User: The target is a bacterial DUF4242 domain-containing protein, or possibly just one domain of it.

Target sequence: MPRYVVERDLPDAGKLSSSDLQGISQKSCDVLEQLGPKVQWVESYVTDDKVYCVYISPDETLIRKHAELGEFPVTSIKEVKTIIDPTTAE

Starting 72-residue minibinder: SFERRFEAAFDEVVDTGSMSRLLSFFDSLAKSGIDAGGLRGWALMAASAKPSPEARKRRRKRYLKMLKALAQ

Here is the predicted structure of the unmutated complex.
Amino acid sequence: MPRYVVERDLPDAGKLSSSDLQGISQKSCDVLEQLGPKVQWVESYVTDDKVYCVYISPDETLIRKHAELGEFPVTSIKEVKTIIDPTTAE
Amino acid sequence: SFERRFEAAFDEVVDTGSMSRLLSFFDSLAKSGIDAGGLRGWALMAASAKPSPEARKRRRKRYLKMLKALAQ
């Protein structure tokens, strides 16, 4: 099943408190439950002014629906073609 | 007013991306003893999503209703 990286522009994302992030995460989980088991949230990376979210989904449409229902910004959605790590050098 | 402060702060995030007034609004709630819980993060994300004019009005109204219930 395809993996996607979602880029979200969020000014001052690095200033979000742990309570903010907990609430945002709970809303994401609630929306995913509404969408069903085909879309899975893997993890997200929060930087100073952006959030990069990783999903497993059959297509981009469910990821956009998740963002619409959760009211999350979407700057870009990119399908992961391959994953590399240090073992790839071996 | 409480309502106008929230609406102006929310719209500033939508229009400019600046979160400073909306963060200040929530800081003032916390100082007065009101725990916004997850509403702060939700409102920041929802405004940053740059909603259409119609969606902005709908989101603003919904978050304001929740905030009023907390403030009583």

What is the site like?

Model: The target offers a nonpolar patch made of Leu10, Pro11, Ile24, Phe72 and Pro73, beside a helix face bearing Gly23 and Lys27. Its acidic Asp20 and Glu71 flank the patch. The binder meets this surface mainly with helix 3, helped by helices 2 and 4. All structures and outcomes here come from prediction, and none has been measured.

User: What does the replacement W42V do?

Model: The binder's Trp42, in helix 3, lies against target Gly23, Ile24 and Lys27 and hydrogen-bonds to the Gly23 backbone. The candidate ranks higher and becomes the working design. Valine keeps only the Gly23 contact, and binder Tyr63 loses its hydrogen bond to target Lys27, but the binder's Gly41 backbone gains one to target Asp20. A compact side chain probably lets the helices sit together more comfortably.

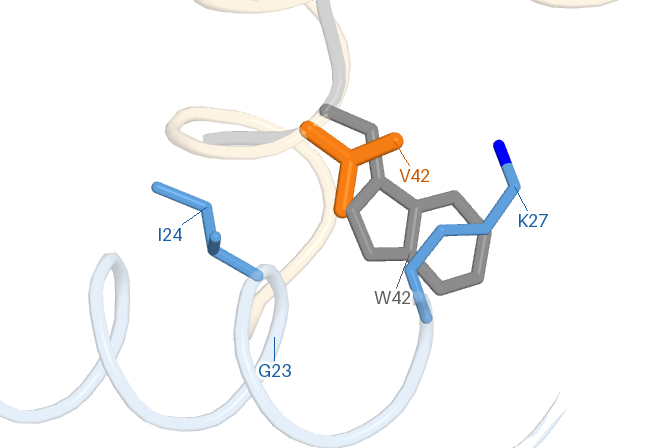
W42V beside target Gly23, Ile24 and Lys27, with the old side chain gray, the new one orange and target residues blue. Here and below, any dashes link polar atoms that lie close in one sampled model; some don't hold up in repeat predictions, and the text doesn't count them.

User: What about Y63Q, in helix 4?

Model: Binder Tyr63 hydrogen-bonds to target Glu71. With glutamine, the design ranks lower. That bond survives, while binder Met19 slips off target Leu10. The local contacts leave the drop unexplained.

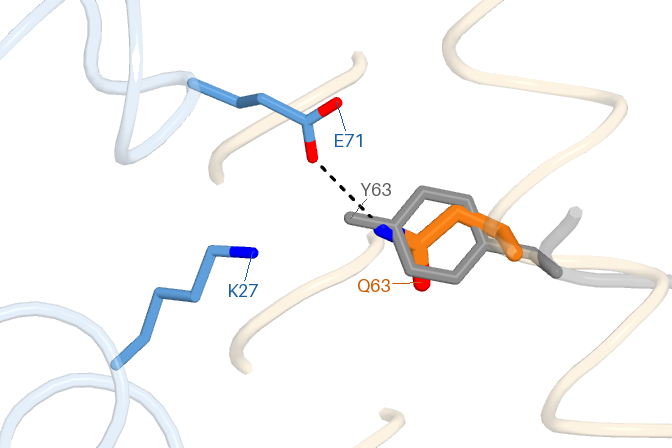
Y63Q with target Lys27 and Glu71.

User: And S48D together with A49E?

Model: In the binder's helix 3, Ser48 grazes target Asp9, Leu10, Pro11 and Pro73, while Ala49 rests on Phe72 and Pro73. This candidate is far inferior by the score. Asp48 ends up near target Glu71, and Glu49 finds no lasting partner. Binder Met19 and Gly41 lose their contacts too. Added negative charge probably suits neither the nonpolar patch nor its acidic rim.

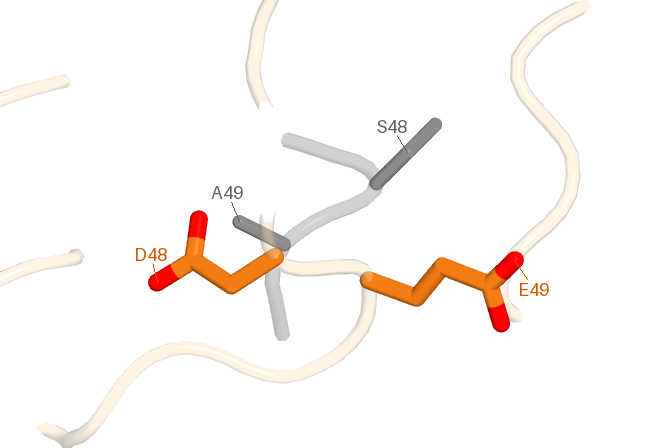
S48D and A49E, with the old binder laid onto the new pose.

User: How does M45I fare?

Model: Binder Met45 reaches from helix 3 to target Leu10, Ile24, Phe72 and Pro73. Isoleucine ranks worse. It misses Pro73, and binder Met19 shifts from target Pro11 to Asp12. The shorter, branched side chain seems unable to span the patch.

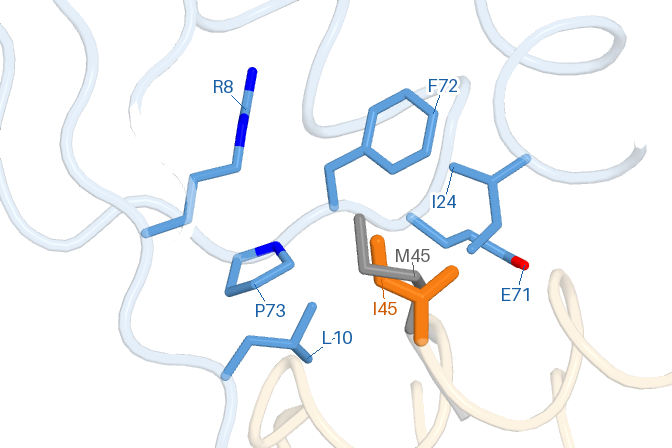
M45I among target Leu10, Ile24, Phe72 and Pro73.

User: What if L44I is paired with M45F?

Model: Binder Leu44 brushes target Leu10 and Leu16, next to Met45 on the patch. The candidate ranks about level, so the working design stands. Ile44 touches as lightly as leucine, Phe45 covers methionine's partners plus target Leu16, and binder Val42 reaches target Ile24. An aromatic ring apparently fits here, though the pair brings no net gain.

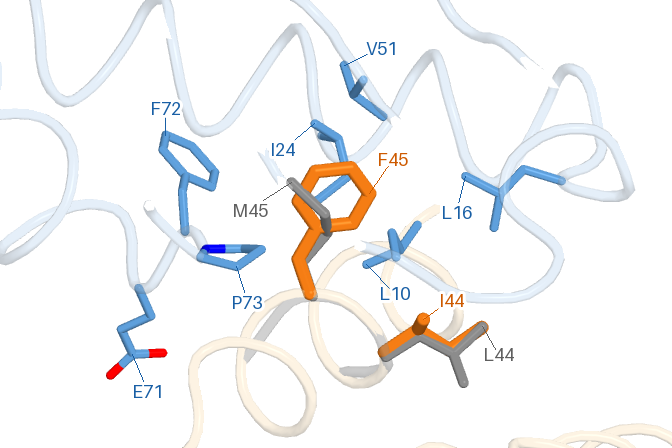
L44I and M45F near target Leu10, Leu16, Ile24, Phe72 and Pro73.

User: What happens with Y63K?

Model: This replaces the binder tyrosine that hydrogen-bonds to target Glu71. The result is inferior by the score. Lysine forms a salt bridge with Glu71, but binder Met19 again leaves target Leu10. Pairing charges evidently does not make up for the tyrosine, whose ring may help support the binder's helices.

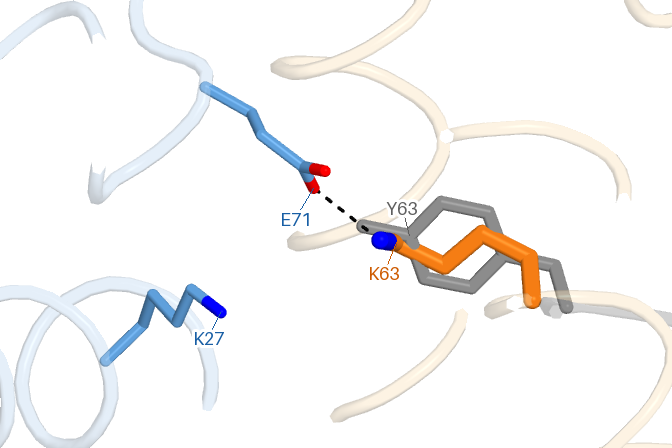
Y63K with target Lys27 and Glu71.

User: How about S48W with Y63N?

Model: Binder Ser48 skims the edge of the patch, and Tyr63 bonds to target Glu71. Replacing both ranks far lower. Trp48 lies across target Asp9, Leu10, Pro11 and Pro73 and hydrogen-bonds to the Asp9 backbone, while Asn63 hardly reaches Glu71. Losing tyrosine may outweigh the added contact, or tryptophan may crowd the interface; the pair cannot separate these.

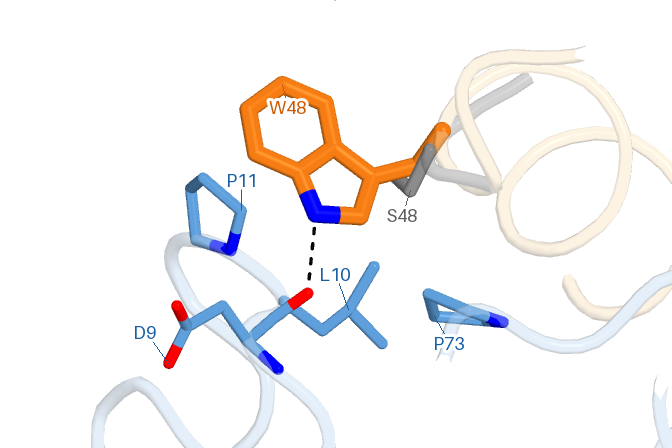
S48W beside target Asp9, Leu10, Pro11 and Pro73.

User: And M45A with A49G?

Model: Binder Met45 spans the patch, and Ala49 sits on target Phe72 and Pro73. The candidate ranks worse. Ala45 only grazes target Leu10, Glu71 and Pro73, and Gly49 scarcely meets Pro73. The patch is probably left underfilled, and glycine may also loosen the helix.

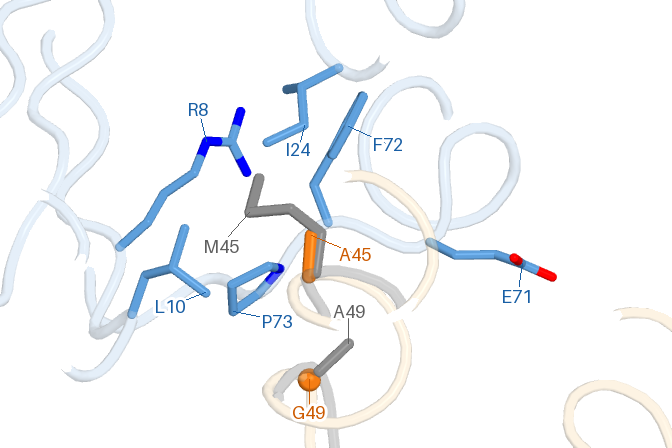
M45A and A49G facing target Leu10, Ile24, Phe72 and Pro73.

User: What does V42H do?

Model: Binder Val42 nestles against target Gly23. Histidine is far inferior by the score. Like the original tryptophan, it touches target Gly23 and Lys27 and hydrogen-bonds to the Gly23 backbone, while the bond from binder Gly41 to target Asp20 disappears. A ring here may obstruct the close approach that a glycine surface allows.

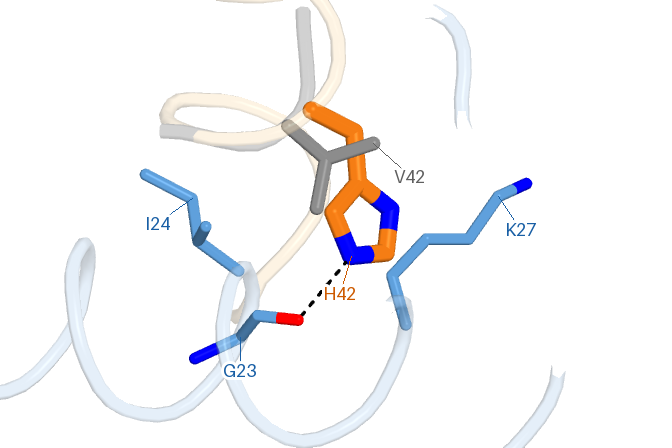
V42H beside target Gly23, Ile24 and Lys27.

User: What about R40K with R59M?

Model: Both binder arginines form salt bridges, Arg40 in helix 3 with target Asp20 and Arg59 in helix 4 with target Glu71. The ranking is essentially unchanged, and neither replacement is kept. Lys40 preserves its bridge, and Met59 leans on Glu71 without one, while binder Met19, Gly41 and Ala46 shed contacts. The bridge from position 59 looks dispensable, perhaps because binder Arg62 also pairs with Glu71.

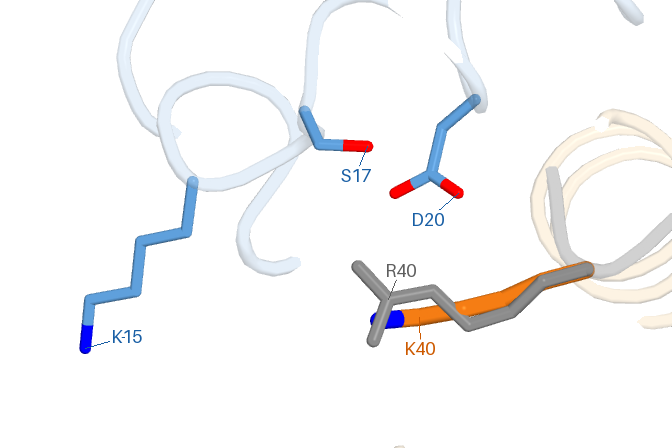
R40K near target Lys15, Ser17 and Asp20.

User: And A49M with R59D?

Model: Binder Ala49 touches target Phe72 and Pro73, and Arg59 pairs with target Glu71. This combination ranks far worse. Met49 keeps alanine's partners and adds Glu71, but Asp59 puts a negative charge beside that glutamate. Repulsion is a likely cause, though methionine's bulk could contribute.

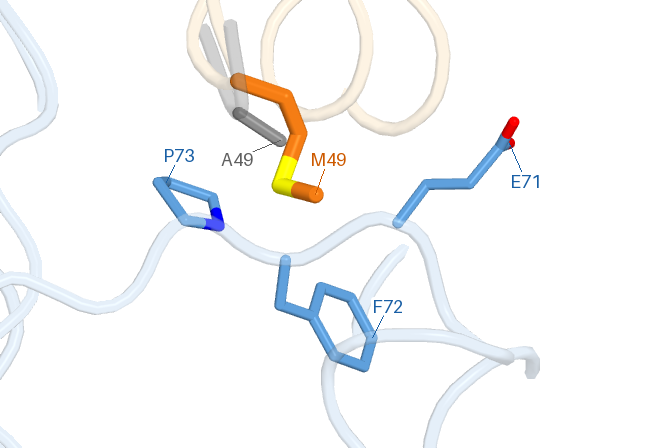
A49M against target Glu71, Phe72 and Pro73.

User: How do M19A and A30L fare together?

Model: In the binder's helix 2, Met19 contacts target Leu10 and Pro11, while Ala30 has no regular partner. The candidate is superior by the score and becomes the working design, with Val42 retained.

Ala19 sits against target Pro11 and Asp12, and Leu30 stays off the target. Binder Leu23, Arg40 and Val42 now press against target Asp12, Asp20 and Ile24 respectively, while binder Gly41 and Ala46 lose their hold. Alanine may let helix 2 settle closer, or leucine may steady the fold, so the credit belongs to the pair.

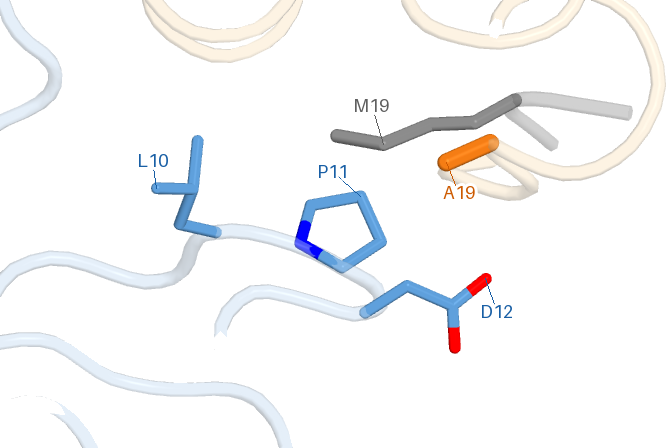
M19A beside target Leu10, Pro11 and Asp12.

User: What about A19F with M45T?

Model: Binder Ala19 meets target Pro11 and Asp12, and Met45 still spans the patch. The design drops far lower in the ranking. Phe19 touches only Pro11, and Thr45 keeps target Leu10 and Ile24 but misses Phe72 and Pro73. The contacts just gained by binder Leu23, Arg40 and Val42 vanish. Threonine is probably too short and polar, and phenylalanine may also push helix 2 away.

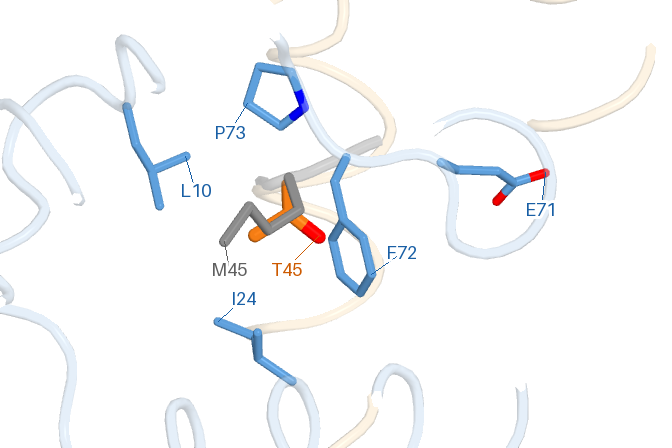
M45T facing target Leu10, Ile24, Phe72 and Pro73.

User: What does Y63Q do in this working design?

Model: Binder Tyr63 now only brushes target Glu71. Glutamine again ranks lower. It touches Glu71 just as faintly, and binder Val42 loses target Ile24. Tyrosine's value may therefore lie in shaping the binder more than in direct contact.

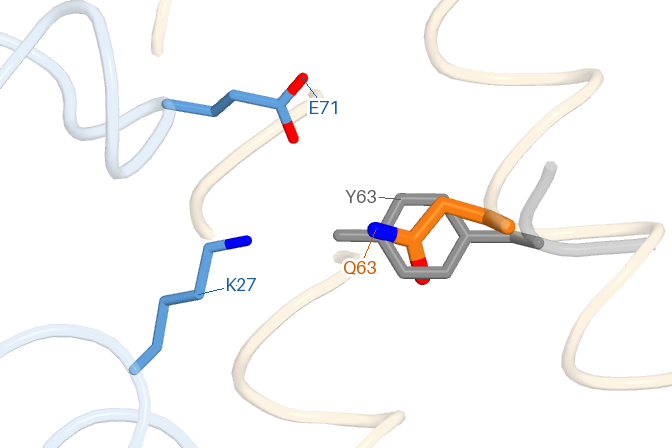
Y63Q with target Lys27 and Glu71.

User: And L44G with R62W?

Model: Binder Leu44 now rests on target Leu10, and Arg62, in helix 4, forms a salt bridge with target Glu71. The candidate ranks far worse. Its predicted placement is too uncertain for contacts to be read. Glycine could weaken helix 3 and tryptophan cannot pair charges, but either explanation is tentative.

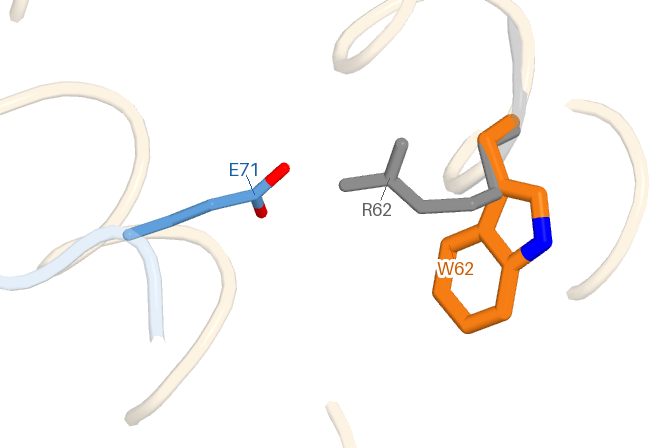
R62W near target Glu71, with the variant laid onto the earlier design's pose.

User: How about R40D with Y63F?

Model: Binder Arg40 lies along target Asp20 and pairs with its charge, while Tyr63 grazes target Glu71. By the score, this is far inferior. Asp40 sits against the like-charged Asp20, and Phe63 has no stable target contact. The binder also loses a hydrogen bond from its Gly37 backbone to target Ser19, and Val42 leaves target Ile24. Charge repulsion is plausible, although the missing tyrosine hydroxyl may matter too.

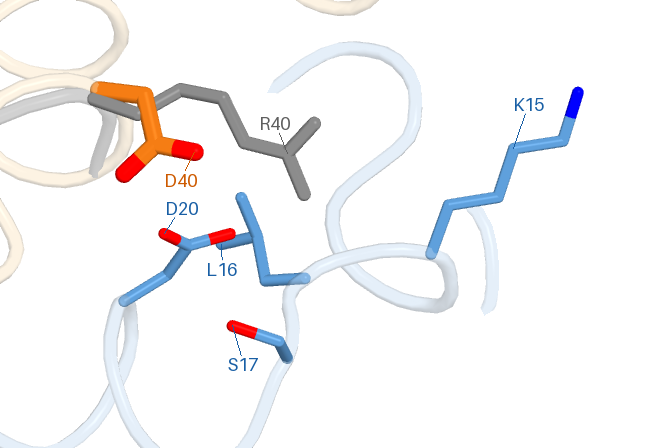
R40D near target Lys15, Leu16, Ser17 and Asp20.

User: What does V42I do?

Model: Binder Val42 touches target Gly23 and Ile24. Isoleucine ranks about the same, so valine stays. It keeps Ile24 and gives up Gly23, suggesting that either branched aliphatic side chain suits this spot.

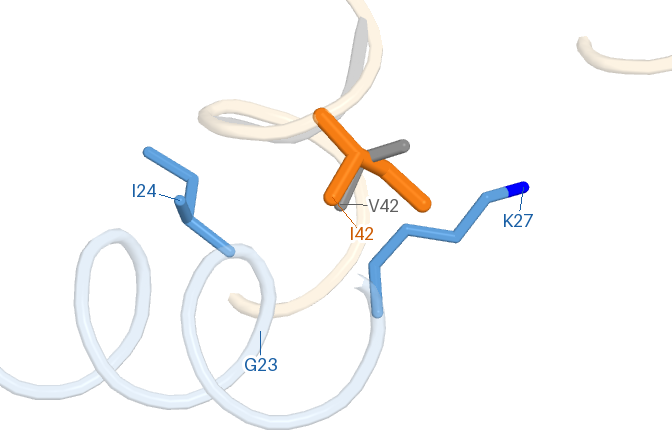
V42I beside target Gly23, Ile24 and Lys27.

User: And V42I combined with L70A?

Model: Binder Val42 has the same partners, while Leu70, in helix 4, makes no consistent target contact. Again the score shows no real difference, and the working design is unchanged. Ile42 touches target Ile24, and Ala70 stays clear of the target, which probably explains its lack of effect.

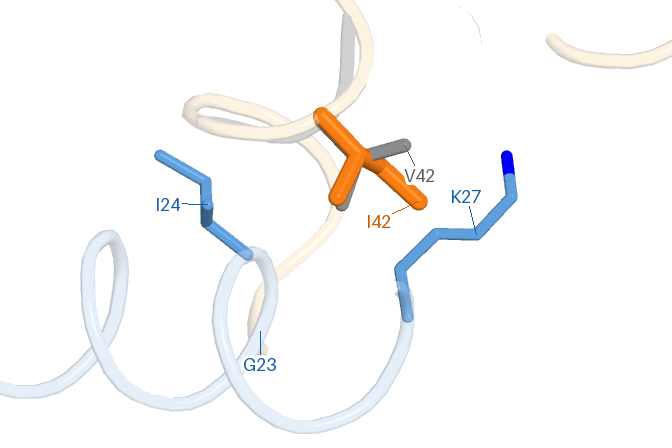
V42I in this pairing, with target Gly23, Ile24 and Lys27.

User: What happens with A46L?

Model: Binder Ala46, in helix 3, just grazes target Glu71. Leucine ranks far lower. It presses against Glu71, and binder Gly41 regains its bond to target Asp20, but binder Val42 loses target Ile24. A bulky, greasy side chain probably crowds the glutamate and shifts the helix.

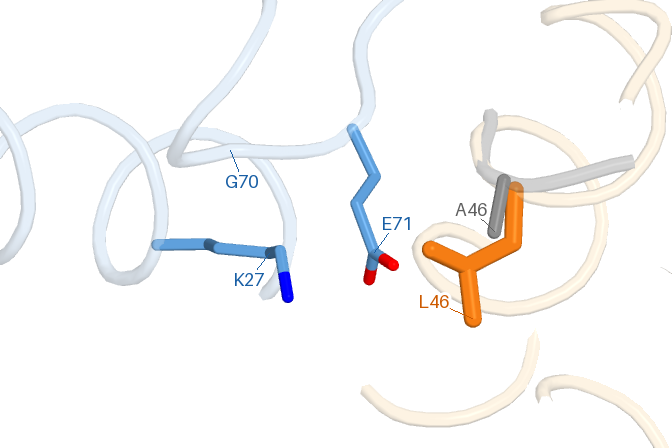
A46L near target Lys27, Gly70 and Glu71.

User: Which design is best overall?

Model: The one carrying W42V, M19A and A30L. It ranks far higher than the start, and its interface is predicted with confidence.

Final sequence: SFERRFEAAFDEVVDTGSASRLLSFFDSLLKSGIDAGGLRGVALMAASAKPSPEARKRRRKRYLKMLKALAQ

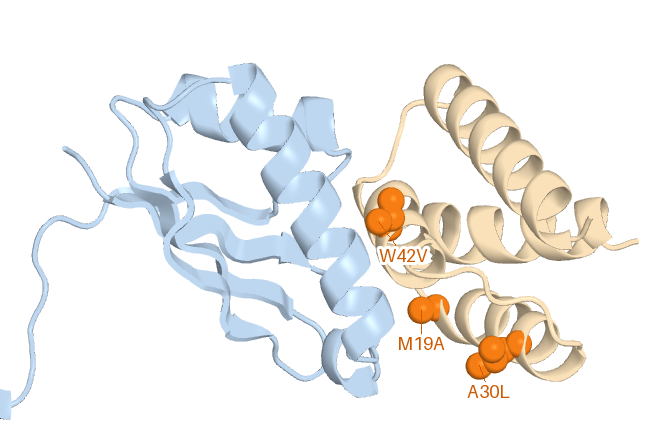
The final complex, with the target pale blue, the binder pale orange and side chains that differ from the start as orange spheres.

User: So what does this target want from a binder?

Model: The predictions favor a large nonpolar side chain at binder position 45, spanning target Leu10, Ile24, Phe72 and Pro73. Methionine serves, as does phenylalanine alongside Ile44. Leu44, Ser48 and Ala49 complete this contact in the best design. Position 42 suits valine or isoleucine against the target helix, and position 46 suits alanine. Ala19, tested together with Leu30, accompanies a helix 2 that meets target Pro11 and Asp12.

At the rim, the predictions favor a positive charge at binder position 40 facing target Asp20. Arg59 and Arg62 pair with target Glu71, though the first appears replaceable by methionine. Tyr63 is worth keeping despite its faint contact.

They disfavor rings at binder position 42, shorter side chains at 45 and leucine at 46. Every candidate placing an acid near target Asp20 or Glu71 also ranks far lower, though each carries another replacement. Extra contacts alone do not promise stronger predicted binding.